Changing a nanobody against a dirigent protein

The target was a dirigent protein from the BOP clade of grasses, possibly a single domain of it: MHDVLTGATPTAVQVLNGPGGHFGDTIVIDDVLTATASRSSSAVGRAMGQYIWASAGNPELLVSMEVVLTSGPYAGSSVTVVGRDDIGAPVRELSVVGGTGQFRMATGYVLWKTVSLDHPNAVLELDVYVNP

The starting binder was a 122-residue nanobody: QVQLVESGGGSVQAGGSLRLSCAASGSTSSIDSMGWYRQAPGKQRELVAAIIPYNYPYYADFVKGRFTISRDNAKNTVYLQMNSLKPEDTAVYYCKANLKVPGKVYRWEDYWGQGTQVTVSS

The predicted pose of the binder on its target:
Amino acid sequence: MHDVLTGATPTAVQVLNGPGGHFGDTIVIDDVLTATASRSSSAVGRAMGQYIWASAGNPELLVSMEVVLTSGPYAGSSVTVVGRDDIGAPVRELSVVGGTGQFRMATGYVLWKTVSLDHPNAVLELDVYVNP
Amino acid sequence: QVQLVESGGGSVQAGGSLRLSCAASGSTSSIDSMGWYRQAPGKQRELVAAIIPYNYPYYADFVKGRFTISRDNAKNTVYLQMNSLKPEDTAVYYCKANLKVPGKVYRWEDYWGQGTQVTVSS
């Protein structure tokens, strides 16, 4: 997952400003998912939704996004992912709270890791575990 | 606009220590993060450590435990304390500041220092 806020073609934009500092800042995303951490690897999906800086004192985000597959046997199907992203933790767990198509009524979890951080930009690894 | 002035580079024996400093001047209230990157000859520039939002220190995996980043917000200065230095730490160390620029949507702009040479001899 490539979250890009800088440059001429960002995948993420800040649409709301919190009352002070970063708390309440809201970013809308349409991030590309690639097969590997390399930006040049095959696109496998999109992560579309938002994250909110939802902690007054720590770099913790509330993430709400749809993970849509764009290639492979499940292309066109999606999972709904919601959870807390503590940027300081080496691995973060988010919930699969639903899905569409072949993932209708899905439950599960996502293991979320930062591969690289060049603030505000990030490359993130998602390990998605879905119960049919 | 910001200007970044790096200091504290130099030569040291393996196992030694150096402290890098980067002072920011100009539009420093817009600074969203500050940190250190390094580039060895023939290699890509890589993150070493940064102070990100909430004054939170972030470290690359290869330097955790040996290096410590800190920031003096009153002076708009970041420090990199480098301990237990190894020959593979030899590189030009660059300070970077990332500014959050207001508009209809926020934009982020990167500013770089000139770099300071760190040389670790065996």

The site spanned the target's strands and loops. The binder's CDR2 lay against target His22, Trp53 and the Ser55–Pro59 loop, CDR1 faced His119, and CDR3 reached Gln14, Asp25 and Asp118. All structures and outcomes here were computed, and none was measured. Numbering runs sequentially along each chain, without an antibody scheme, and every change was in the binder.

1. With p.Tyr58Asn and p.Asn98Val, the design drew level with the starting nanobody in silico. In CDR2, Asn58 kept tyrosine's contact with target Leu117 and added a hydrogen bond to its backbone, perhaps offsetting the lost ring. Position 98 in CDR3 only grazed target His119 and Pro120 either way. The starting design remained the current lead.

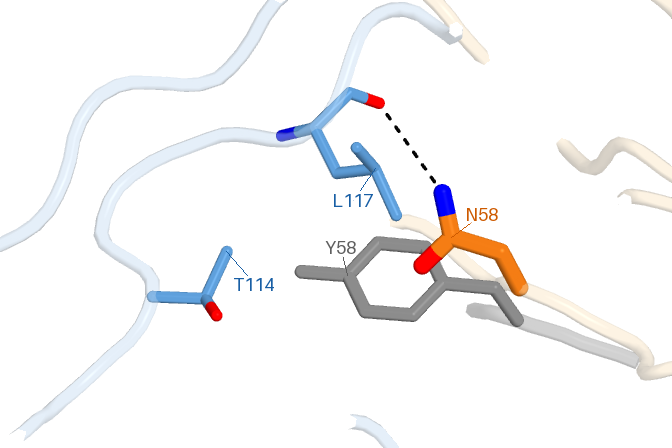
The p.Tyr58Asn change near target Thr114 and Leu117, with the old side chain gray, the new one orange and target residues blue. Each close-up shows one of several predicted models, with close polar atoms joined by dashes; the description keeps to bonds found in a majority of the models.

2. Combining p.Asp32Tyr and p.Tyr54His brought a large predicted loss. Binder Asp32 had hydrogen-bonded to target His22 and His119, while Tyr54 had lain against His22, Trp53 and the Ser55–Pro59 loop, hydrogen-bonding to the Ser55 backbone. The variant could not be placed reliably, leaving the cause open. Both changes were dropped.

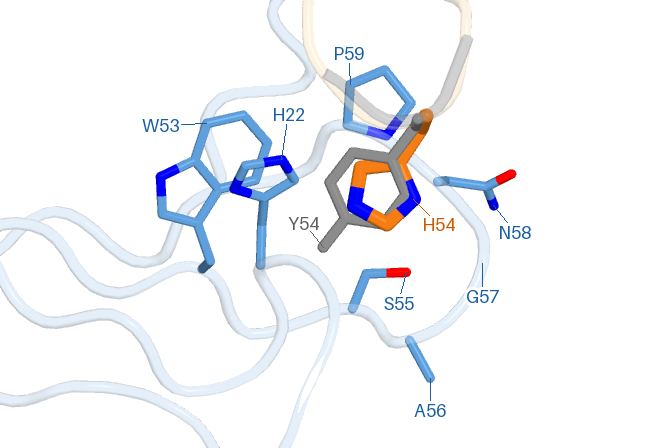
The p.Tyr54His change beside target His22, Trp53 and Ser55–Pro59.

3. The pair p.Ser33Thr and p.Lys96Arg made no appreciable predicted difference. Thr33 in CDR1 touched target His119 as serine had. In CDR3, Arg96 exchanged lysine's salt bridge with target Asp118 for a hydrogen bond to the His119 backbone, possibly an even trade. Neither was kept.

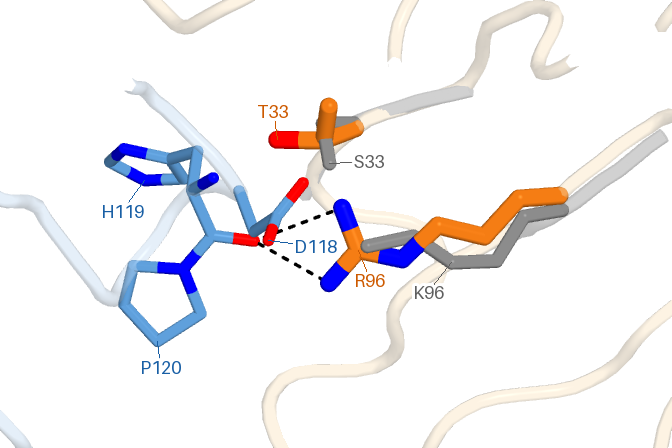
The p.Lys96Arg and p.Ser33Thr changes near target Asp118, His119 and Pro120.

4. A design carrying p.Gly35Asp, p.Asn98Val and p.Asp110Asn outperformed the current lead in silico and replaced it. Asp35 in CDR1 brushed target His119, and Val98 now rested against it. In CDR3, Asn110 removed a negative charge near target Asp118, plausibly relieving repulsion, although no change was tested alone. Binder Leu47 also gained contact with target Leu117.

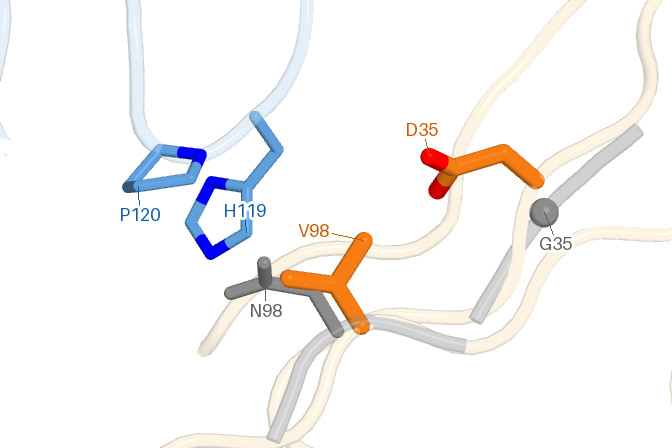
The p.Asn98Val and p.Gly35Asp changes near target His119 and Pro120.

5. Next came p.Ile52Leu and p.Trp108His, for a predicted gain. In CDR2, isoleucine had touched only target His119, whereas Leu52 also reached Ile87 and Leu117, suggesting a better fit to that hydrophobic patch. His108 in CDR3 kept target Leu5 and Thr6 but lost Pro120. Binder Ser33 and Asp35 gained hydrogen bonds to target His119 as Asp32 lost its own. Both changes entered the current lead.

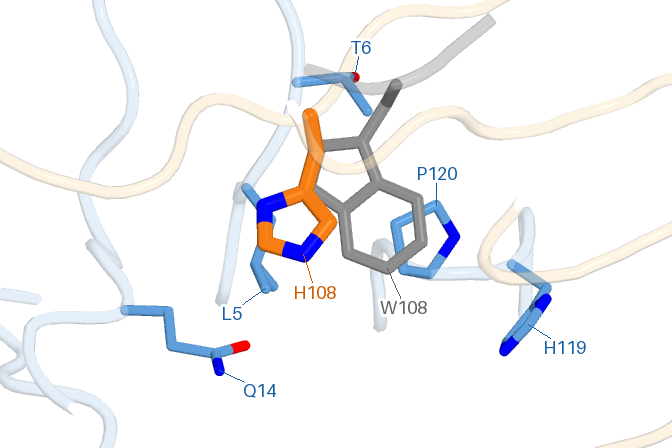
The p.Trp108His change among target Leu5, Thr6, Gln14, His119 and Pro120.

6. With p.Leu52Phe and p.Tyr58Gly, the design underperformed heavily in silico and was discarded. Both original side chains had touched target Leu117. Phenylalanine may have crowded that patch while glycine left it uncovered, but no dependable model of the complex emerged to check this.

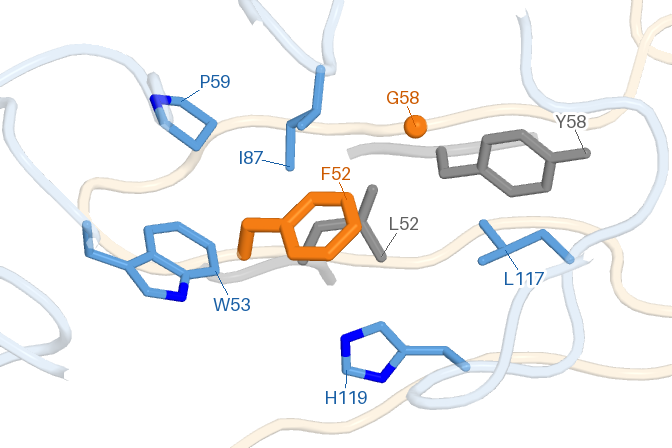
The p.Leu52Phe and p.Tyr58Gly changes near target Ile87, Leu117 and His119.

7. The CDR3 changes p.Lys100Arg and p.Val105Ile produced a large predicted loss. Arg100 kept the salt bridge to target Asp25 and the hydrogen bond to Asn17, and also hydrogen-bonded to Gln14. Ile105 touched target Val13 as valine had. The contacts did not explain the result, and the current lead stood.

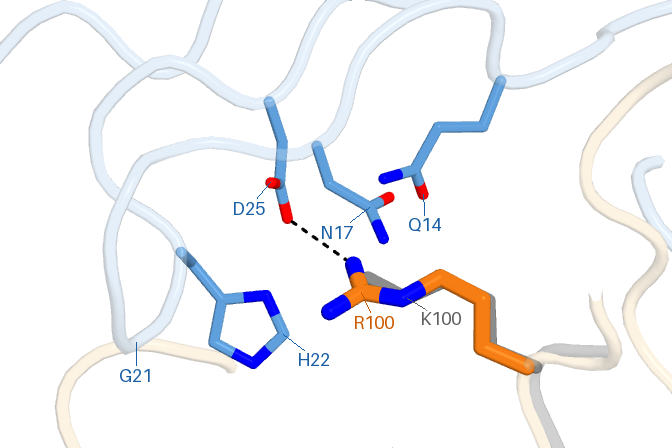
The p.Lys100Arg change near target Gln14, Asn17 and Asp25.

8. Introducing p.Ser33Arg and p.Tyr54Trp led to a steep predicted loss, so neither was retained. Arg33 still hydrogen-bonded to target His119 and reached Pro120. Trp54 extended to target Phe23 and Ala56 but lacked tyrosine's hydrogen bond to the Ser55 backbone. That bond may have mattered more than added surface, or either larger side chain may have fitted poorly.

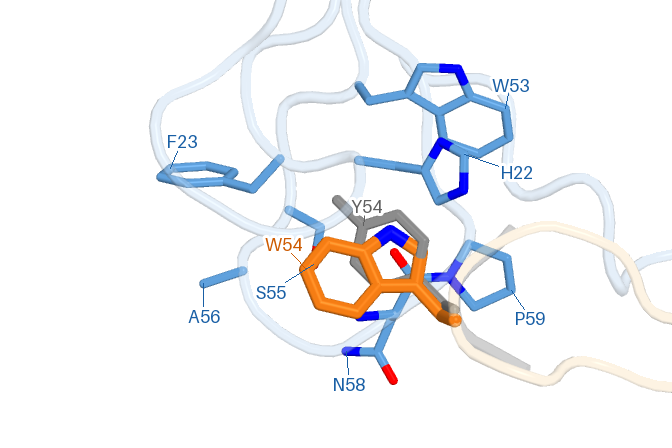
The p.Tyr54Trp change among target His22, Phe23, Trp53, Ser55 and Pro59.

9. The variant with p.Tyr54Arg and p.Tyr58Pro underperformed by a wide margin in silico. Arg54 reached only target Ala56, hydrogen-bonding to its backbone, and Pro58 lost Leu117. Binder Leu52 and Pro53 also lost target Ile87 and Trp53, respectively, suggesting that CDR2 had come unseated without these rings. The current lead was unchanged.

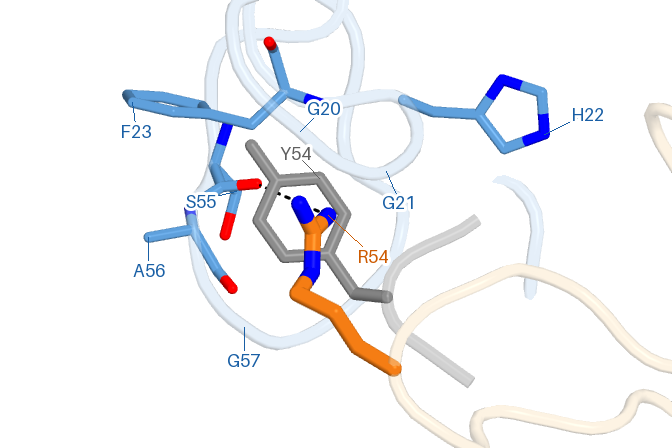
The p.Tyr54Arg change near target His22, Ser55, Ala56 and Gly57, with the old binder laid onto the new pose.

10. Pairing p.Leu52His with p.Tyr54Asn gave a large predicted loss. His52 hydrogen-bonded to target His22 but gave up Ile87 and Leu117, and Asn54 merely skimmed Gly21 and Gly57. Binder Pro53 lost target His22 and Trp53. These polar replacements apparently could not make up for the lost packing, and both were dropped.

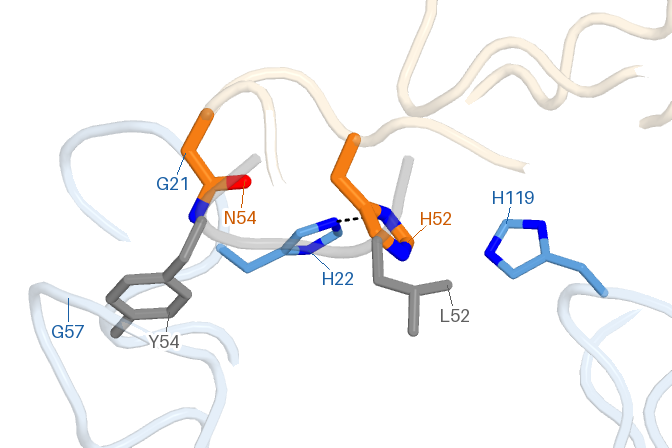
The p.Tyr54Asn and p.Leu52His changes near target Gly21, His22, Gly57 and His119, with the old binder laid onto the new pose.

11. Together, p.Tyr58Glu, p.His108Trp and p.Asn110Asp underperformed sharply in silico and were set aside. Binder Tyr58 had touched target Leu117, His108 had touched Leu5 and Thr6, and Asn110 had touched Thr6. The new arrangement was too uncertain to read, but adding acids to a binder facing target Asp118 may have been costly.

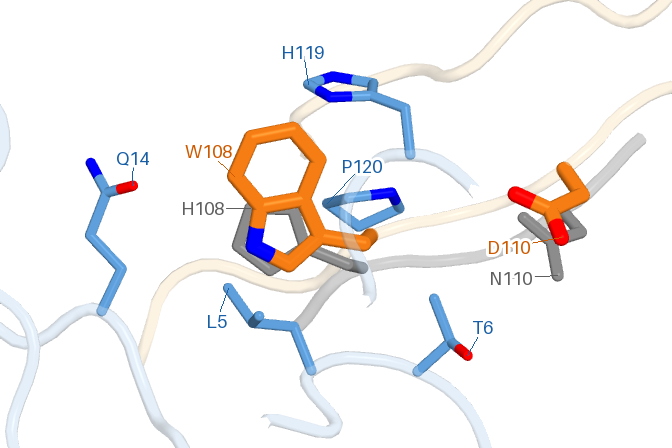
The p.His108Trp and p.Asn110Asp changes near target Leu5, Thr6, His119 and Pro120.

12. The changes p.Asp32Tyr and p.Lys104Arg yielded a predicted gain and joined the current lead. Binder Asp32 by now only grazed target His22, whereas Tyr32 settled against it, although Ser33 lost its hydrogen bond to His119. Position 104 in CDR3 made no lasting contact either way, so the new ring was the likelier contributor. This also cast suspicion on p.Tyr54His in step 2, though the background differed.

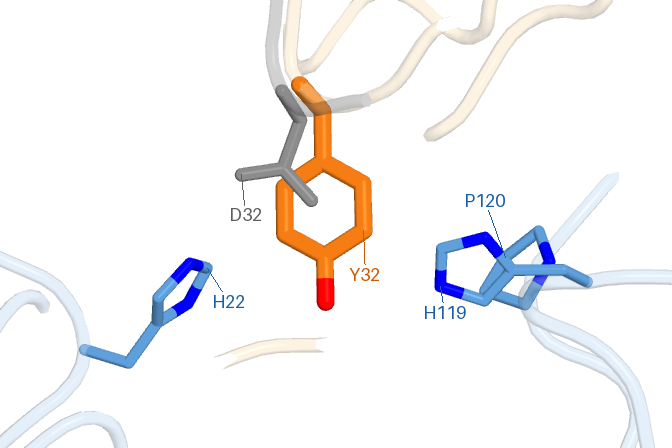
The p.Asp32Tyr change near target His22, His119 and Pro120.

13. In CDR2, p.Leu52Ile, p.Pro53Asp and p.Tyr56Arg caused a large predicted loss. Asp53 gained a hydrogen bond to target His22 and Arg56 a salt bridge to Asp86, but Ile52 lost Leu117. Removing proline may also have loosened the loop. None was carried forward.

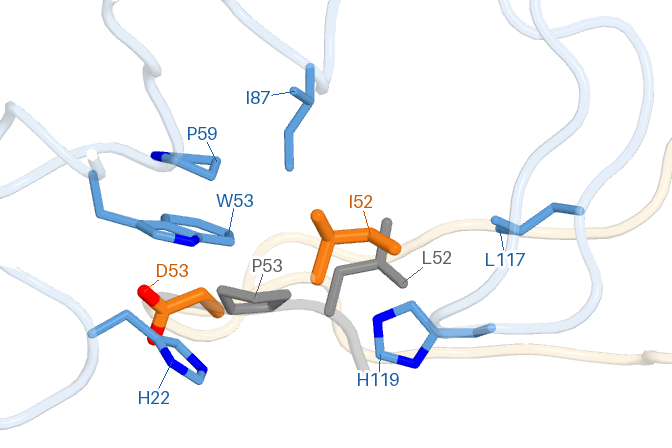
The p.Pro53Asp and p.Leu52Ile changes near target His22, Trp53, Ile87 and Leu117.

14. With p.Tyr58Gln and p.Lys100Tyr, the design greatly underperformed in silico, and the current lead stayed. Binder Tyr58 had covered target Leu117, while Lys100 had bonded to Gln14, Asn17 and Asp25. No trustworthy placement emerged, but uncharged tyrosine could not have supplied the Asp25 salt bridge.

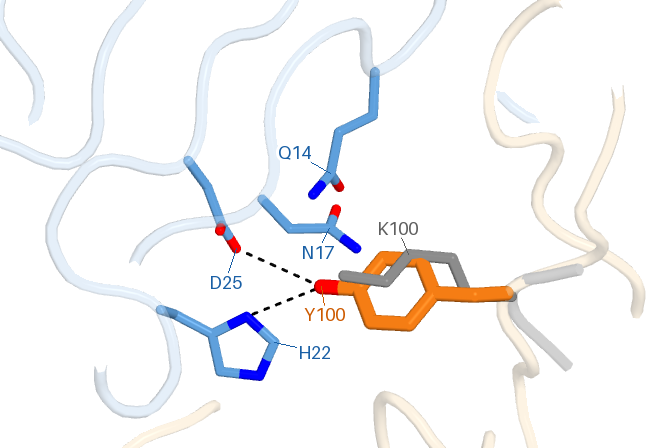
The p.Lys100Tyr change near target Gln14, Asn17, His22 and Asp25.

15. A design with p.Asp35Asn and p.Tyr106Phe showed a large predicted loss and was not kept. In CDR3, Phe106 preserved tyrosine's contacts with target Gln14–Asn17, including the backbone-to-backbone hydrogen bond with Gln14. Asn35 lost aspartate's hydrogen bond to target His119, and binder Leu52 lost Leu117. The missing carboxylate was therefore the likelier cause, though it was not isolated.

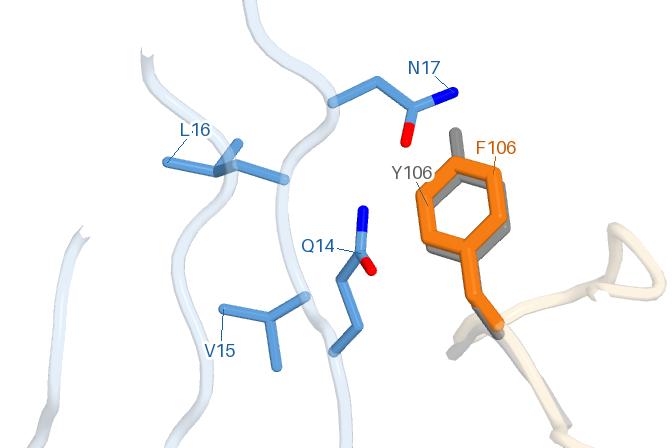
The p.Tyr106Phe change along target Gln14, Val15, Leu16 and Asn17.

The best design came from step 12. It far outperformed the start in silico, with a confidently predicted interface, and carried p.Asp32Tyr, p.Gly35Asp, p.Ile52Leu, p.Asn98Val, p.Lys104Arg, p.Trp108His and p.Asp110Asn.

Its sequence was: QVQLVESGGGSVQAGGSLRLSCAASGSTSSIYSMDWYRQAPGKQRELVAAILPYNYPYYADFVKGRFTISRDNAKNTVYLQMNSLKPEDTAVYYCKAVLKVPGRVYRHENYWGQGTQVTVSS

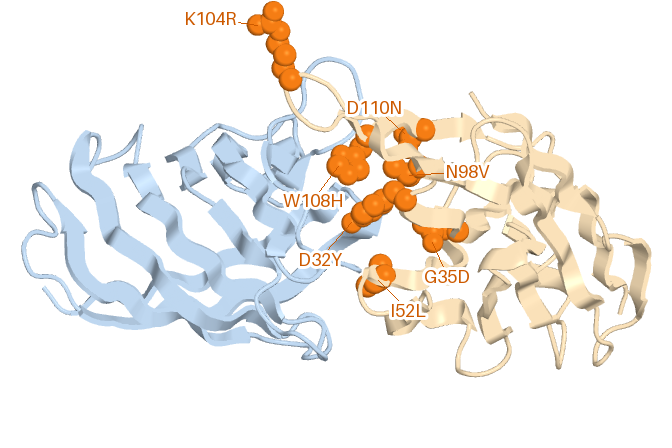
The final complex, with the target pale blue, the binder pale orange and side chains that differ from the start as orange spheres.

Because changes always came in groups, preferences at single positions remained inferences. In CDR2, the predictions favored tyrosine at 54 for the target's Ser55–Pro59 loop, leucine at 52 for Ile87 and Leu117, and proline at 53 against His22 and Trp53. Every design replacing Tyr54 showed a large predicted loss. Binder Tyr58 also covered target Leu117, and only asparagine replaced it without a predicted penalty. In CDR1, the favored residues were tyrosine at 32 against target His22 and aspartate at 35 to hydrogen-bond with His119.

In CDR3, the predictions favored lysine at 100 for target Asp25, an aromatic residue at 106 along Gln14–Asn17, and histidine at 108 beside Leu5 and Thr6. Around target Asp118, they favored a basic residue at binder position 96, the hydrogen bond from framework Tyr37, and neutral asparagine at 110. They argued against bringing like charge near Asp118, and against trading CDR2's close packing for extra bulk or new polar bonds.